Mutations in a minibinder against a 4,5-dioxygenase

This site on a 4,5-dioxygenase from Pseudomonadota posed a mixed chemical problem. It consisted mostly of loops, where a binder had to accommodate backbone amides, histidines and charged side chains alongside nonpolar patches. The structures and binding changes described here were computational predictions, not observations.

Target sequence: MIMCAGIPPAAHAQATGGNIHPMFDDPENVGTITAWHAHVYFDQESRATAAWLRERVAEHHPAARFGHWHEVKVGPHPGPMYQIAFTSGDAALLIPFLALNRRGLTILVHPDTGRPRADHLEHALWMGAVLPLDAAALVERPK

Starting minibinder, 64 residues: RLMTAAEWQVKYEGVEQRLEAATQRVEAAGGSDSDAADEDDSFNIYQEIDETNMELGDAKKREQ

Predicted structure:
């Protein structure tokens, strides 16, 4: 247990020098991202806050696209929510806007890479709480 | 040939009716929707209504 935390200089040199770890040589390519989704969760008590935030996003980020306002669970989502779709180009402004203005709401942000399960479970960014998504609803479907 | 906002609105309303019907079926079955395999059409409807709302929004912006 004790010395596994060591970082030998040879390991760093090997990582720069060749084909030492072929399964893990390259990071995943952000070019596979075709969209980003934010899911704004709410309940009876925070419903008005979620509606307020939606309108502020529409005003300040006019390229953002909105899904339907869901009052009941849908797909992997454990409660009421709406989604916001946006591009990687808009993410640098929209994500901070959501972080500063969420007013205590929980928000899931994830990319769309064509792999819904990984996108929701492995590539997720959570603001507030981490909610229990229903992984069974996240099946890969042929295009 | 891009659809107009009015055409997207009609499509949205149709999908919304299908969503309401699917929701009522889940409620009549006892309120559990954790068995998504039995209601594959319901999950597809939820994706469709979100996508249709996005297209409606886009069409409204084009016509502003």
């Amino acid at each position: 247990m004790i010395m596994c935390a060591g970082i030998p200089p040879a390991a760093h040199a090997q990582a720069t020098g060749g084909n030492i770890h072929p399964m893990f040589d390259d990071p995943e390519n952000v070019g596979t991202i075709t969209a980003w989704h934010a899911h704004v969760y709410f309940d009876q008590e925070s419903r008005a806050t979620a509606a307020w935030l939606r309108e502020r996003v529409a005003e300040h980020h006019p390229a953002a696209r909105f899904g339907h306002w869901h009052e009941v669970k849908v797909g992997p989502h454990p409660g009421p929510m709406y989604q916001i779709a946006f591009t990687s180009g808009d993410a640098a402004l929209l994500i901070p806007f959501l972080a500063l203005n969420r007013r205590g709401l929980t928000i899931l942000v994830h990319p769309d890479t064509g792999r819904p399960r990984a996108d929701h479970l492995e590539h997720a960014l959570w603001m507030g709480a981490v909610l229990p998504l229903d992984a069974a609803a996240l099946v890969e479907r042929p295009k | 040939r891009l659809m107009t906002a009015a055409e997207w609105q009609v499509k949205y309303e149709g999908v919304e009716q299908r969503l309401e019907a699917a929701t009522q079926r889940v409620e009549a079955a006892g309120g559990s929707d954790s068995d998504a395999a039995d209601e594959d059409d319901s999950f597809n409807i939820y994706q469709e209504i979100d996508e249709t709302n996005m297209e409606l929004g886009d069409a409204k912006k084009r016509e502003q």

The starting design, the initial lead, met the target mainly through its second helix, from Tyr46 to Lys61, with Tyr12 contributing from the first helix. Each mutant was made from the current lead and compared with it.

The model estimated that glutamine in place of the binder's Asp50 greatly diminished binding. Aspartate had hydrogen-bonded to target His70, Gln83 and the His68 backbone. The mutant could not be placed reliably, but a longer, neutral side chain probably fitted that network poorly.

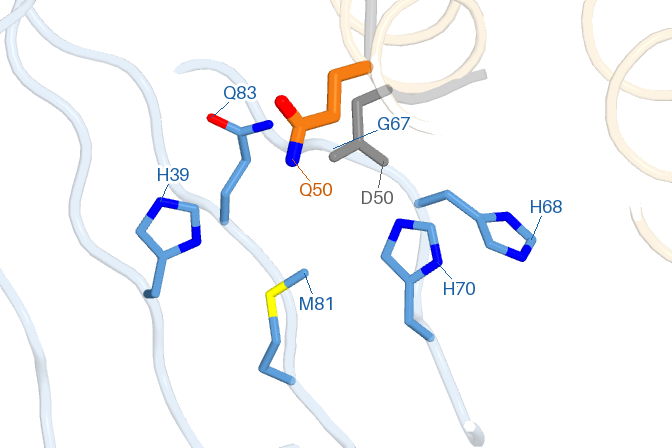
Glutamine (orange) in place of Asp50 (gray), overlaid on the earlier pose, with target residues including His68, His70 and Gln83 in blue. These views use one predicted model apiece and draw its polar contacts as dashes; a bond that most other predictions lack is treated as absent in the text.

After alanine went in place of Glu39 and valine in place of Asp40, the binder was predicted to hold the target far more tightly. Neither second-helix acid had made a lasting contact, nor did Ala39, but Val40 settled against target Val139. Binder Phe43 also gained target Pro76, and binder Tyr46 hydrogen-bonded to target His77. Nonpolar packing and reduced negative charge may both have helped, though neither mutation was tested alone. This mutant became the current lead.

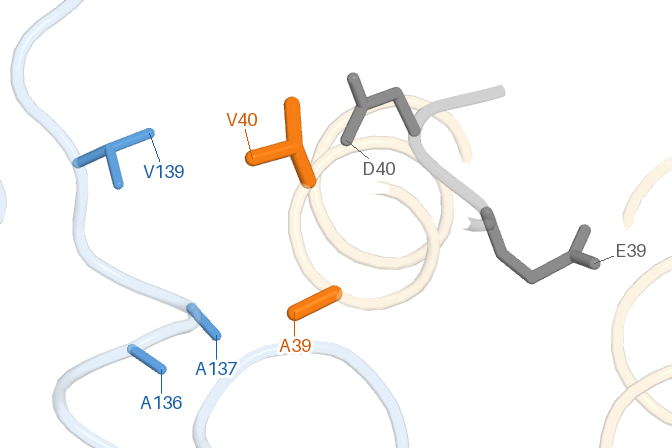
Alanine in place of Glu39 and valine in place of Asp40, with target Ala136, Ala137 and Val139.

With arginine in place of Met54, the modelled binder appeared to bind far less tightly. Methionine had lain against target Arg65, Phe66, Gly67, Gln83 and Ala85. No dependable pose emerged, though a positive charge beside Arg65 was plausibly unfavorable.

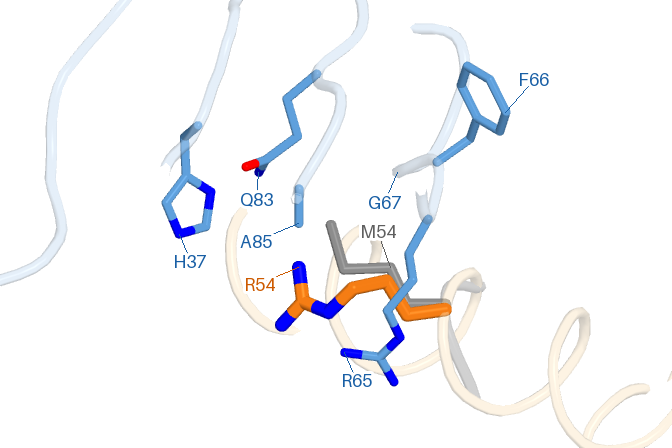
Arginine in place of Met54, overlaid on the earlier pose near target Arg65, Phe66 and Ala85.

In the mutant with tyrosine in place of Asp35, predicted binding was stronger. The aspartate, early in the second helix, had lacked a consistent partner. Tyrosine hydrogen-bonded to target Asp134 and rested against it and Ala136, suggesting that a neutral hydrogen-bond donor suited this acidic neighbor. Binder Ala39 also reached Ala136, while Lys61 lost its bond to the target's Ala64 backbone. The mutation was carried forward.

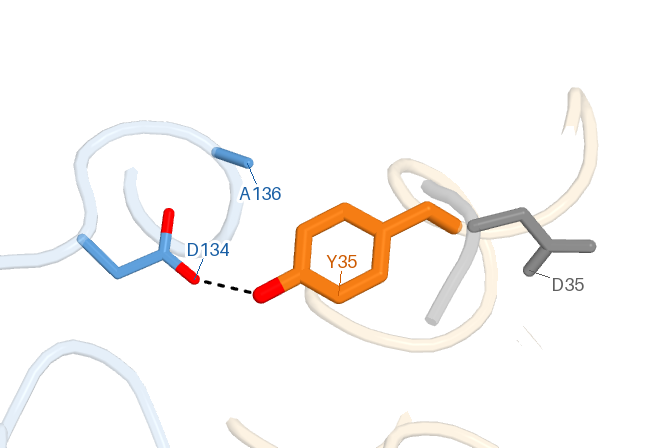
Tyrosine in place of Asp35, beside target Asp134 and Ala136.

Threonine in place of Asp50 severely compromised computed affinity. It only grazed target Phe66, Gly67, His68 and Gln83, making none of aspartate's hydrogen bonds, and binder Tyr35 lost its contacts too. A lone hydroxyl apparently could not replace the carboxylate.

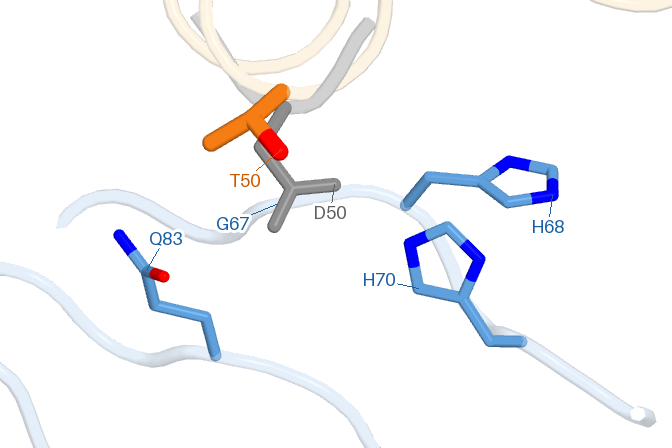
Threonine in place of Asp50, with target Gly67, His68, His70 and Gln83.

Leucine in place of Val40, together with histidine in place of Tyr46, was flagged for a predicted affinity loss. Leucine, like valine in the current lead, only brushed the target. Histidine retained target His70, Val74 and His77 but lost Gly75, Met81 and the hydrogen bond to His77. The smaller, more polar ring may have covered this patch less well, although leucine could have contributed.

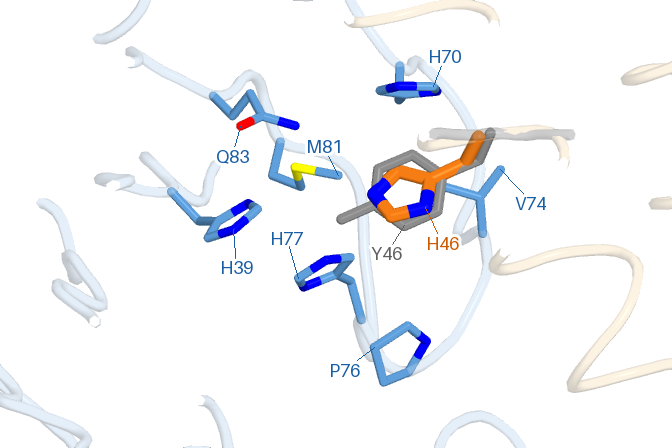
Histidine in place of Tyr46, with target His70, Val74, His77 and Met81.

The model estimated that methionine in place of Lys61 left binding about the same. Near the binder's end, lysine had hydrogen-bonded to the backbone of target Pro62, whereas methionine found no regular partner. That bond seemed dispensable, but the current lead was kept.

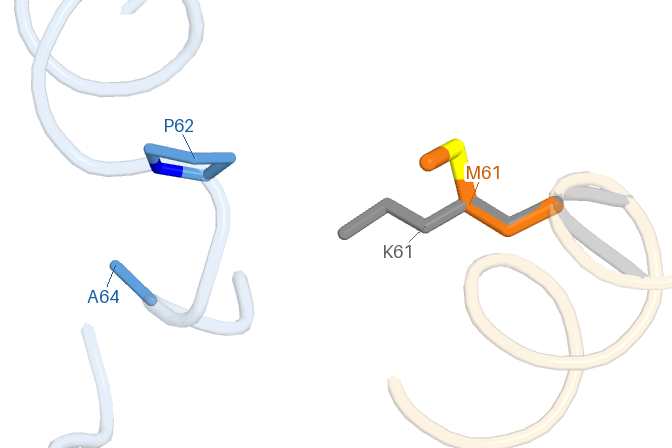
Methionine in place of Lys61, near target Pro62 and Ala64.

After valine went in place of Met54, the predicted hold on the target was far looser. Valine kept target Arg65 but lost Phe66, Gln83 and Ala85. Binder Asp50 also lost its hydrogen bond to Gln83, and binder Glu55 its salt bridge to Arg65. Taken with the arginine result, this suggested a need for both reach and nonpolar character.

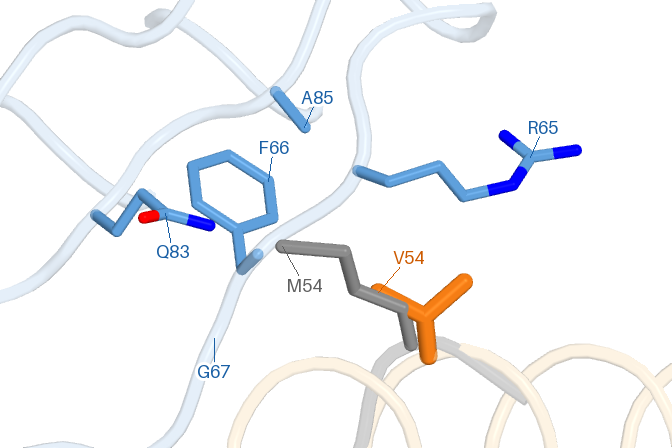
Valine in place of Met54, with target Arg65, Phe66, Gln83 and Ala85.

With leucine in place of Ala36 and phenylalanine in place of Tyr46, the modelled binder appeared to bind less tightly. Leucine pressed more fully against target Ala136, but binder Ala39 lost that contact and Tyr35 stopped packing against target Asp134. Phenylalanine, lacking the hydroxyl, gave up the hydrogen bond to target His77 and also lost Gly75. Either mutation could have been responsible.

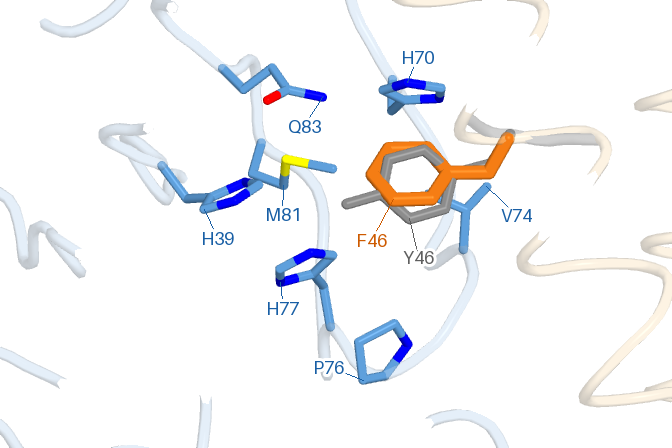
Phenylalanine in place of Tyr46, with target His70, Val74, His77 and Met81.

In the mutant with methionine in place of Tyr46, computed binding was stronger. Methionine kept target His70, Val74, His77 and Met81, without tyrosine's Gly75 contact or hydrogen bond, while binder Ser42 gained a hydrogen bond to the Gly75 backbone. A flexible nonpolar chain may have fitted better than a ring, and the His77 bond was evidently not essential. This mutant became the current lead.

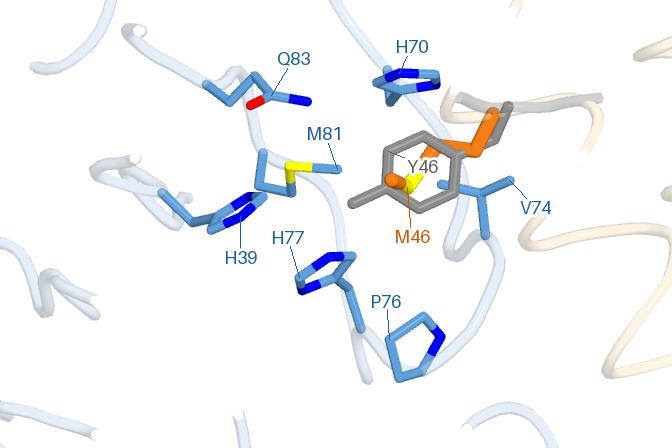
Methionine in place of Tyr46, with target His70, Val74, His77 and Met81.

Asparagine in place of Ile49 sharply reduced predicted affinity. Isoleucine had leaned on target His68, whereas asparagine made no lasting contact. The binder shifted, its Ser42 losing the bond to target Gly75 and its Phe43 leaving Gly75 and Ala137. Nonpolar packing at this position probably helped seat the helix.

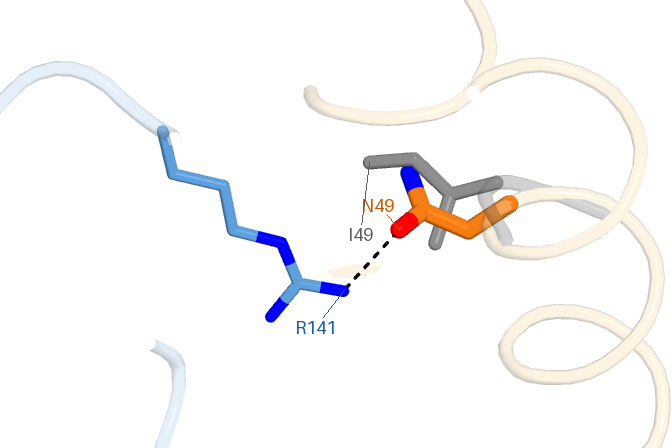
Asparagine in place of Ile49, with the earlier binder overlaid on the new pose and target Arg141 drawn.

Arginine in place of Ile49 drew a flag for a predicted drop in affinity. It still lay against target His68, perhaps through its aliphatic stem, which could explain a milder loss than with asparagine. Binder Met46 lost target Met81, but binder Tyr12, Leu19 and Asp50 gained packing, so the contacts did not clearly explain the decline.

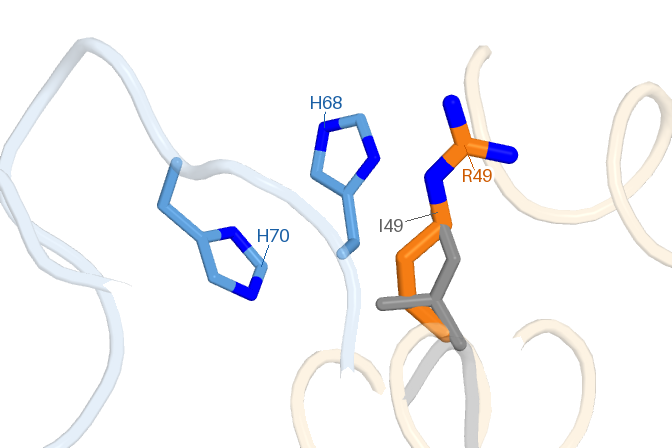
Arginine in place of Ile49, beside target His68 and His70.

By the model's estimate, serine in place of Asp58 made little difference to binding. A salt bridge to target Arg65 gave way to a glancing contact, possibly tolerated because binder Glu55 also paired with that arginine. The mutation was not kept.

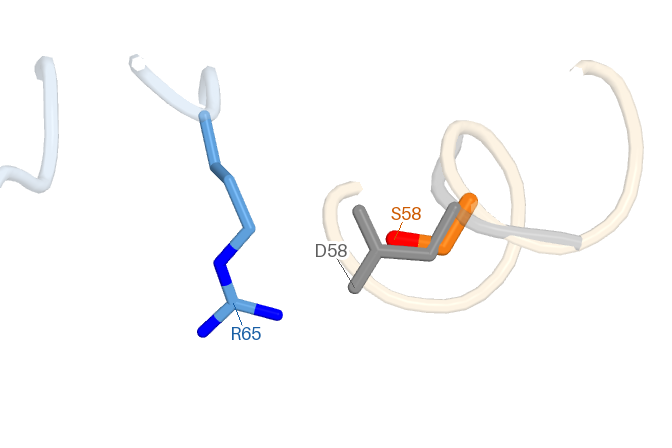
Serine in place of Asp58, beside target Arg65.

After phenylalanine went in place of Tyr12, the binder was expected to hold on about as tightly as the current lead. This first-helix position traded a hydrogen bond to target His68 for packing against it, and binder Leu19 gained target Val74. The changes may have balanced, and tyrosine stayed.

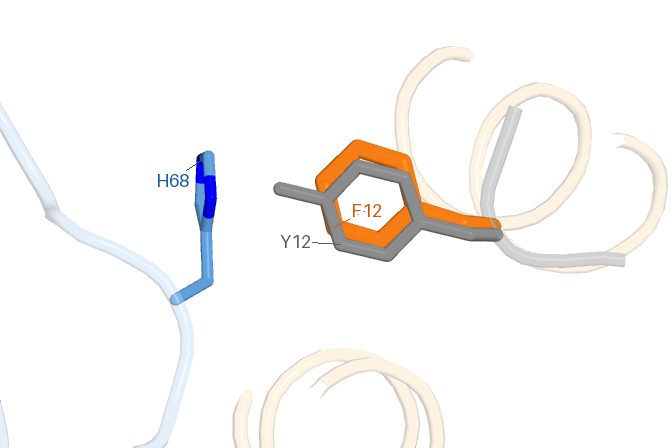
Phenylalanine in place of Tyr12, beside target His68.

With serine in place of Leu19 and tyrosine in place of Phe43, binding appeared weaker in the model. Serine lost leucine's faint contacts with target His68, His70 and Val74. Tyrosine kept target Pro76, Pro116, His120 and Leu138 but lost Gly75 and Ala137. Its hydroxyl may have suited that largely nonpolar patch poorly, or serine may have destabilized the first helix.

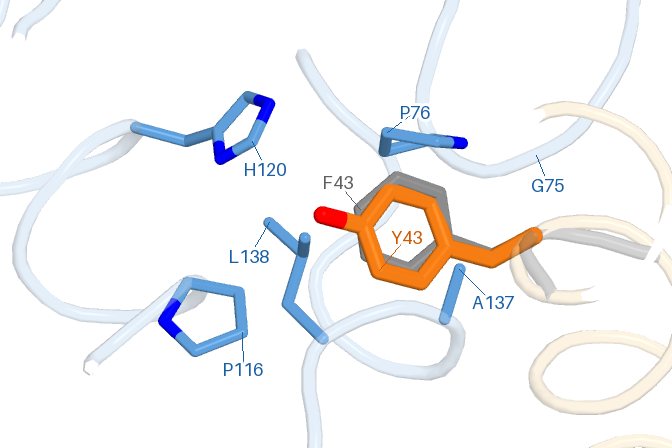
Tyrosine in place of Phe43, with target Pro76, Pro116, His120 and Leu138.

In the mutant with serine in place of Asp50 and tyrosine in place of Asn53, predicted binding was far weaker. Serine made none of aspartate's hydrogen bonds. Tyrosine lay against target Phe66, Gly67 and His68 but lacked asparagine's bonds to the Phe66 and Gly67 backbone. Packing apparently could not replace the polar network, though the share of each mutation was unresolved.

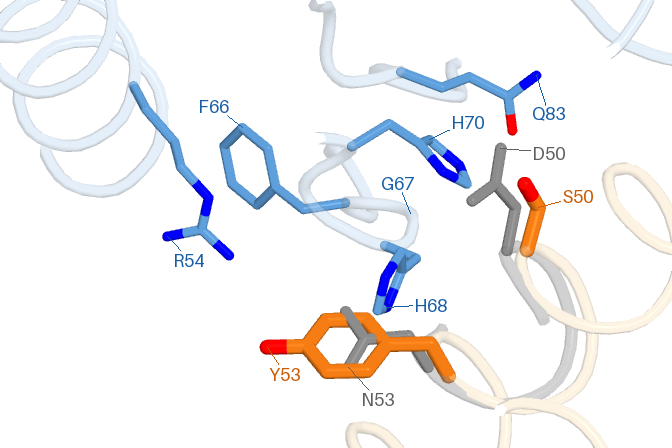
Serine in place of Asp50 and tyrosine in place of Asn53, with target Phe66, Gly67, His68, His70 and Gln83.

Threonine in place of Asp58 spared computed affinity. Like serine, it gave up the salt bridge and only skimmed target Arg65, again suggesting that this charge pair added little. The current lead was retained.

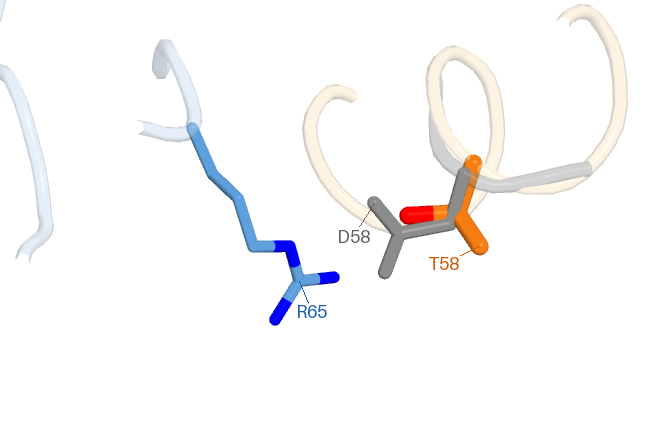
Threonine in place of Asp58, beside target Arg65.

The best design overall carried tyrosine in place of Asp35, alanine in place of Glu39, valine in place of Asp40 and methionine in place of Tyr46. It was predicted to bind far better than the start, with a confidently modelled interface.

Final sequence: RLMTAAEWQVKYEGVEQRLEAATQRVEAAGGSDSYAADAVDSFNIMQEIDETNMELGDAKKREQ

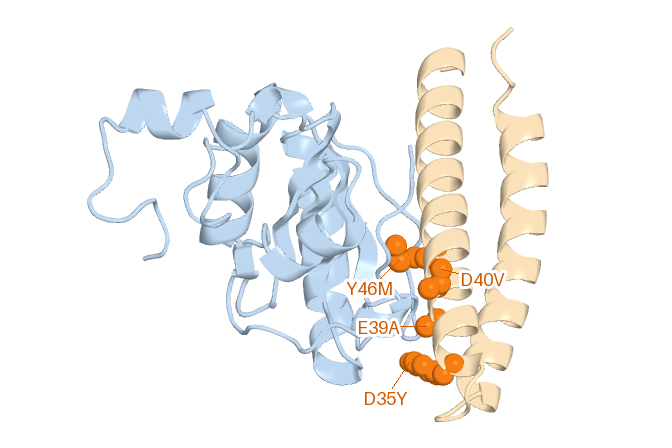
The final complex, with the target pale blue, the binder pale orange and side chains differing from the start as orange spheres.

The predictions favored a polar center on the binder's second helix, flanked by nonpolar side chains. Asp50 supplied a short carboxylate to target His68, His70 and Gln83, while binder Asn53, never changed alone, bonded to the neighboring loop backbone. Around them, the preferred binder residues were a branched, nonpolar Ile49 and long, flexible methionines at 46 and 54. Earlier in the helix, Phe43, the Ala39 and Val40 pair, and a hydrogen-bonding Tyr35 extended the interface. Positions 12, 58 and 61 tolerated the mutations tried. The predictions argued against replacing Asp50, shortening Met54, or putting polar or positively charged side chains at 49 and positive charge at 54.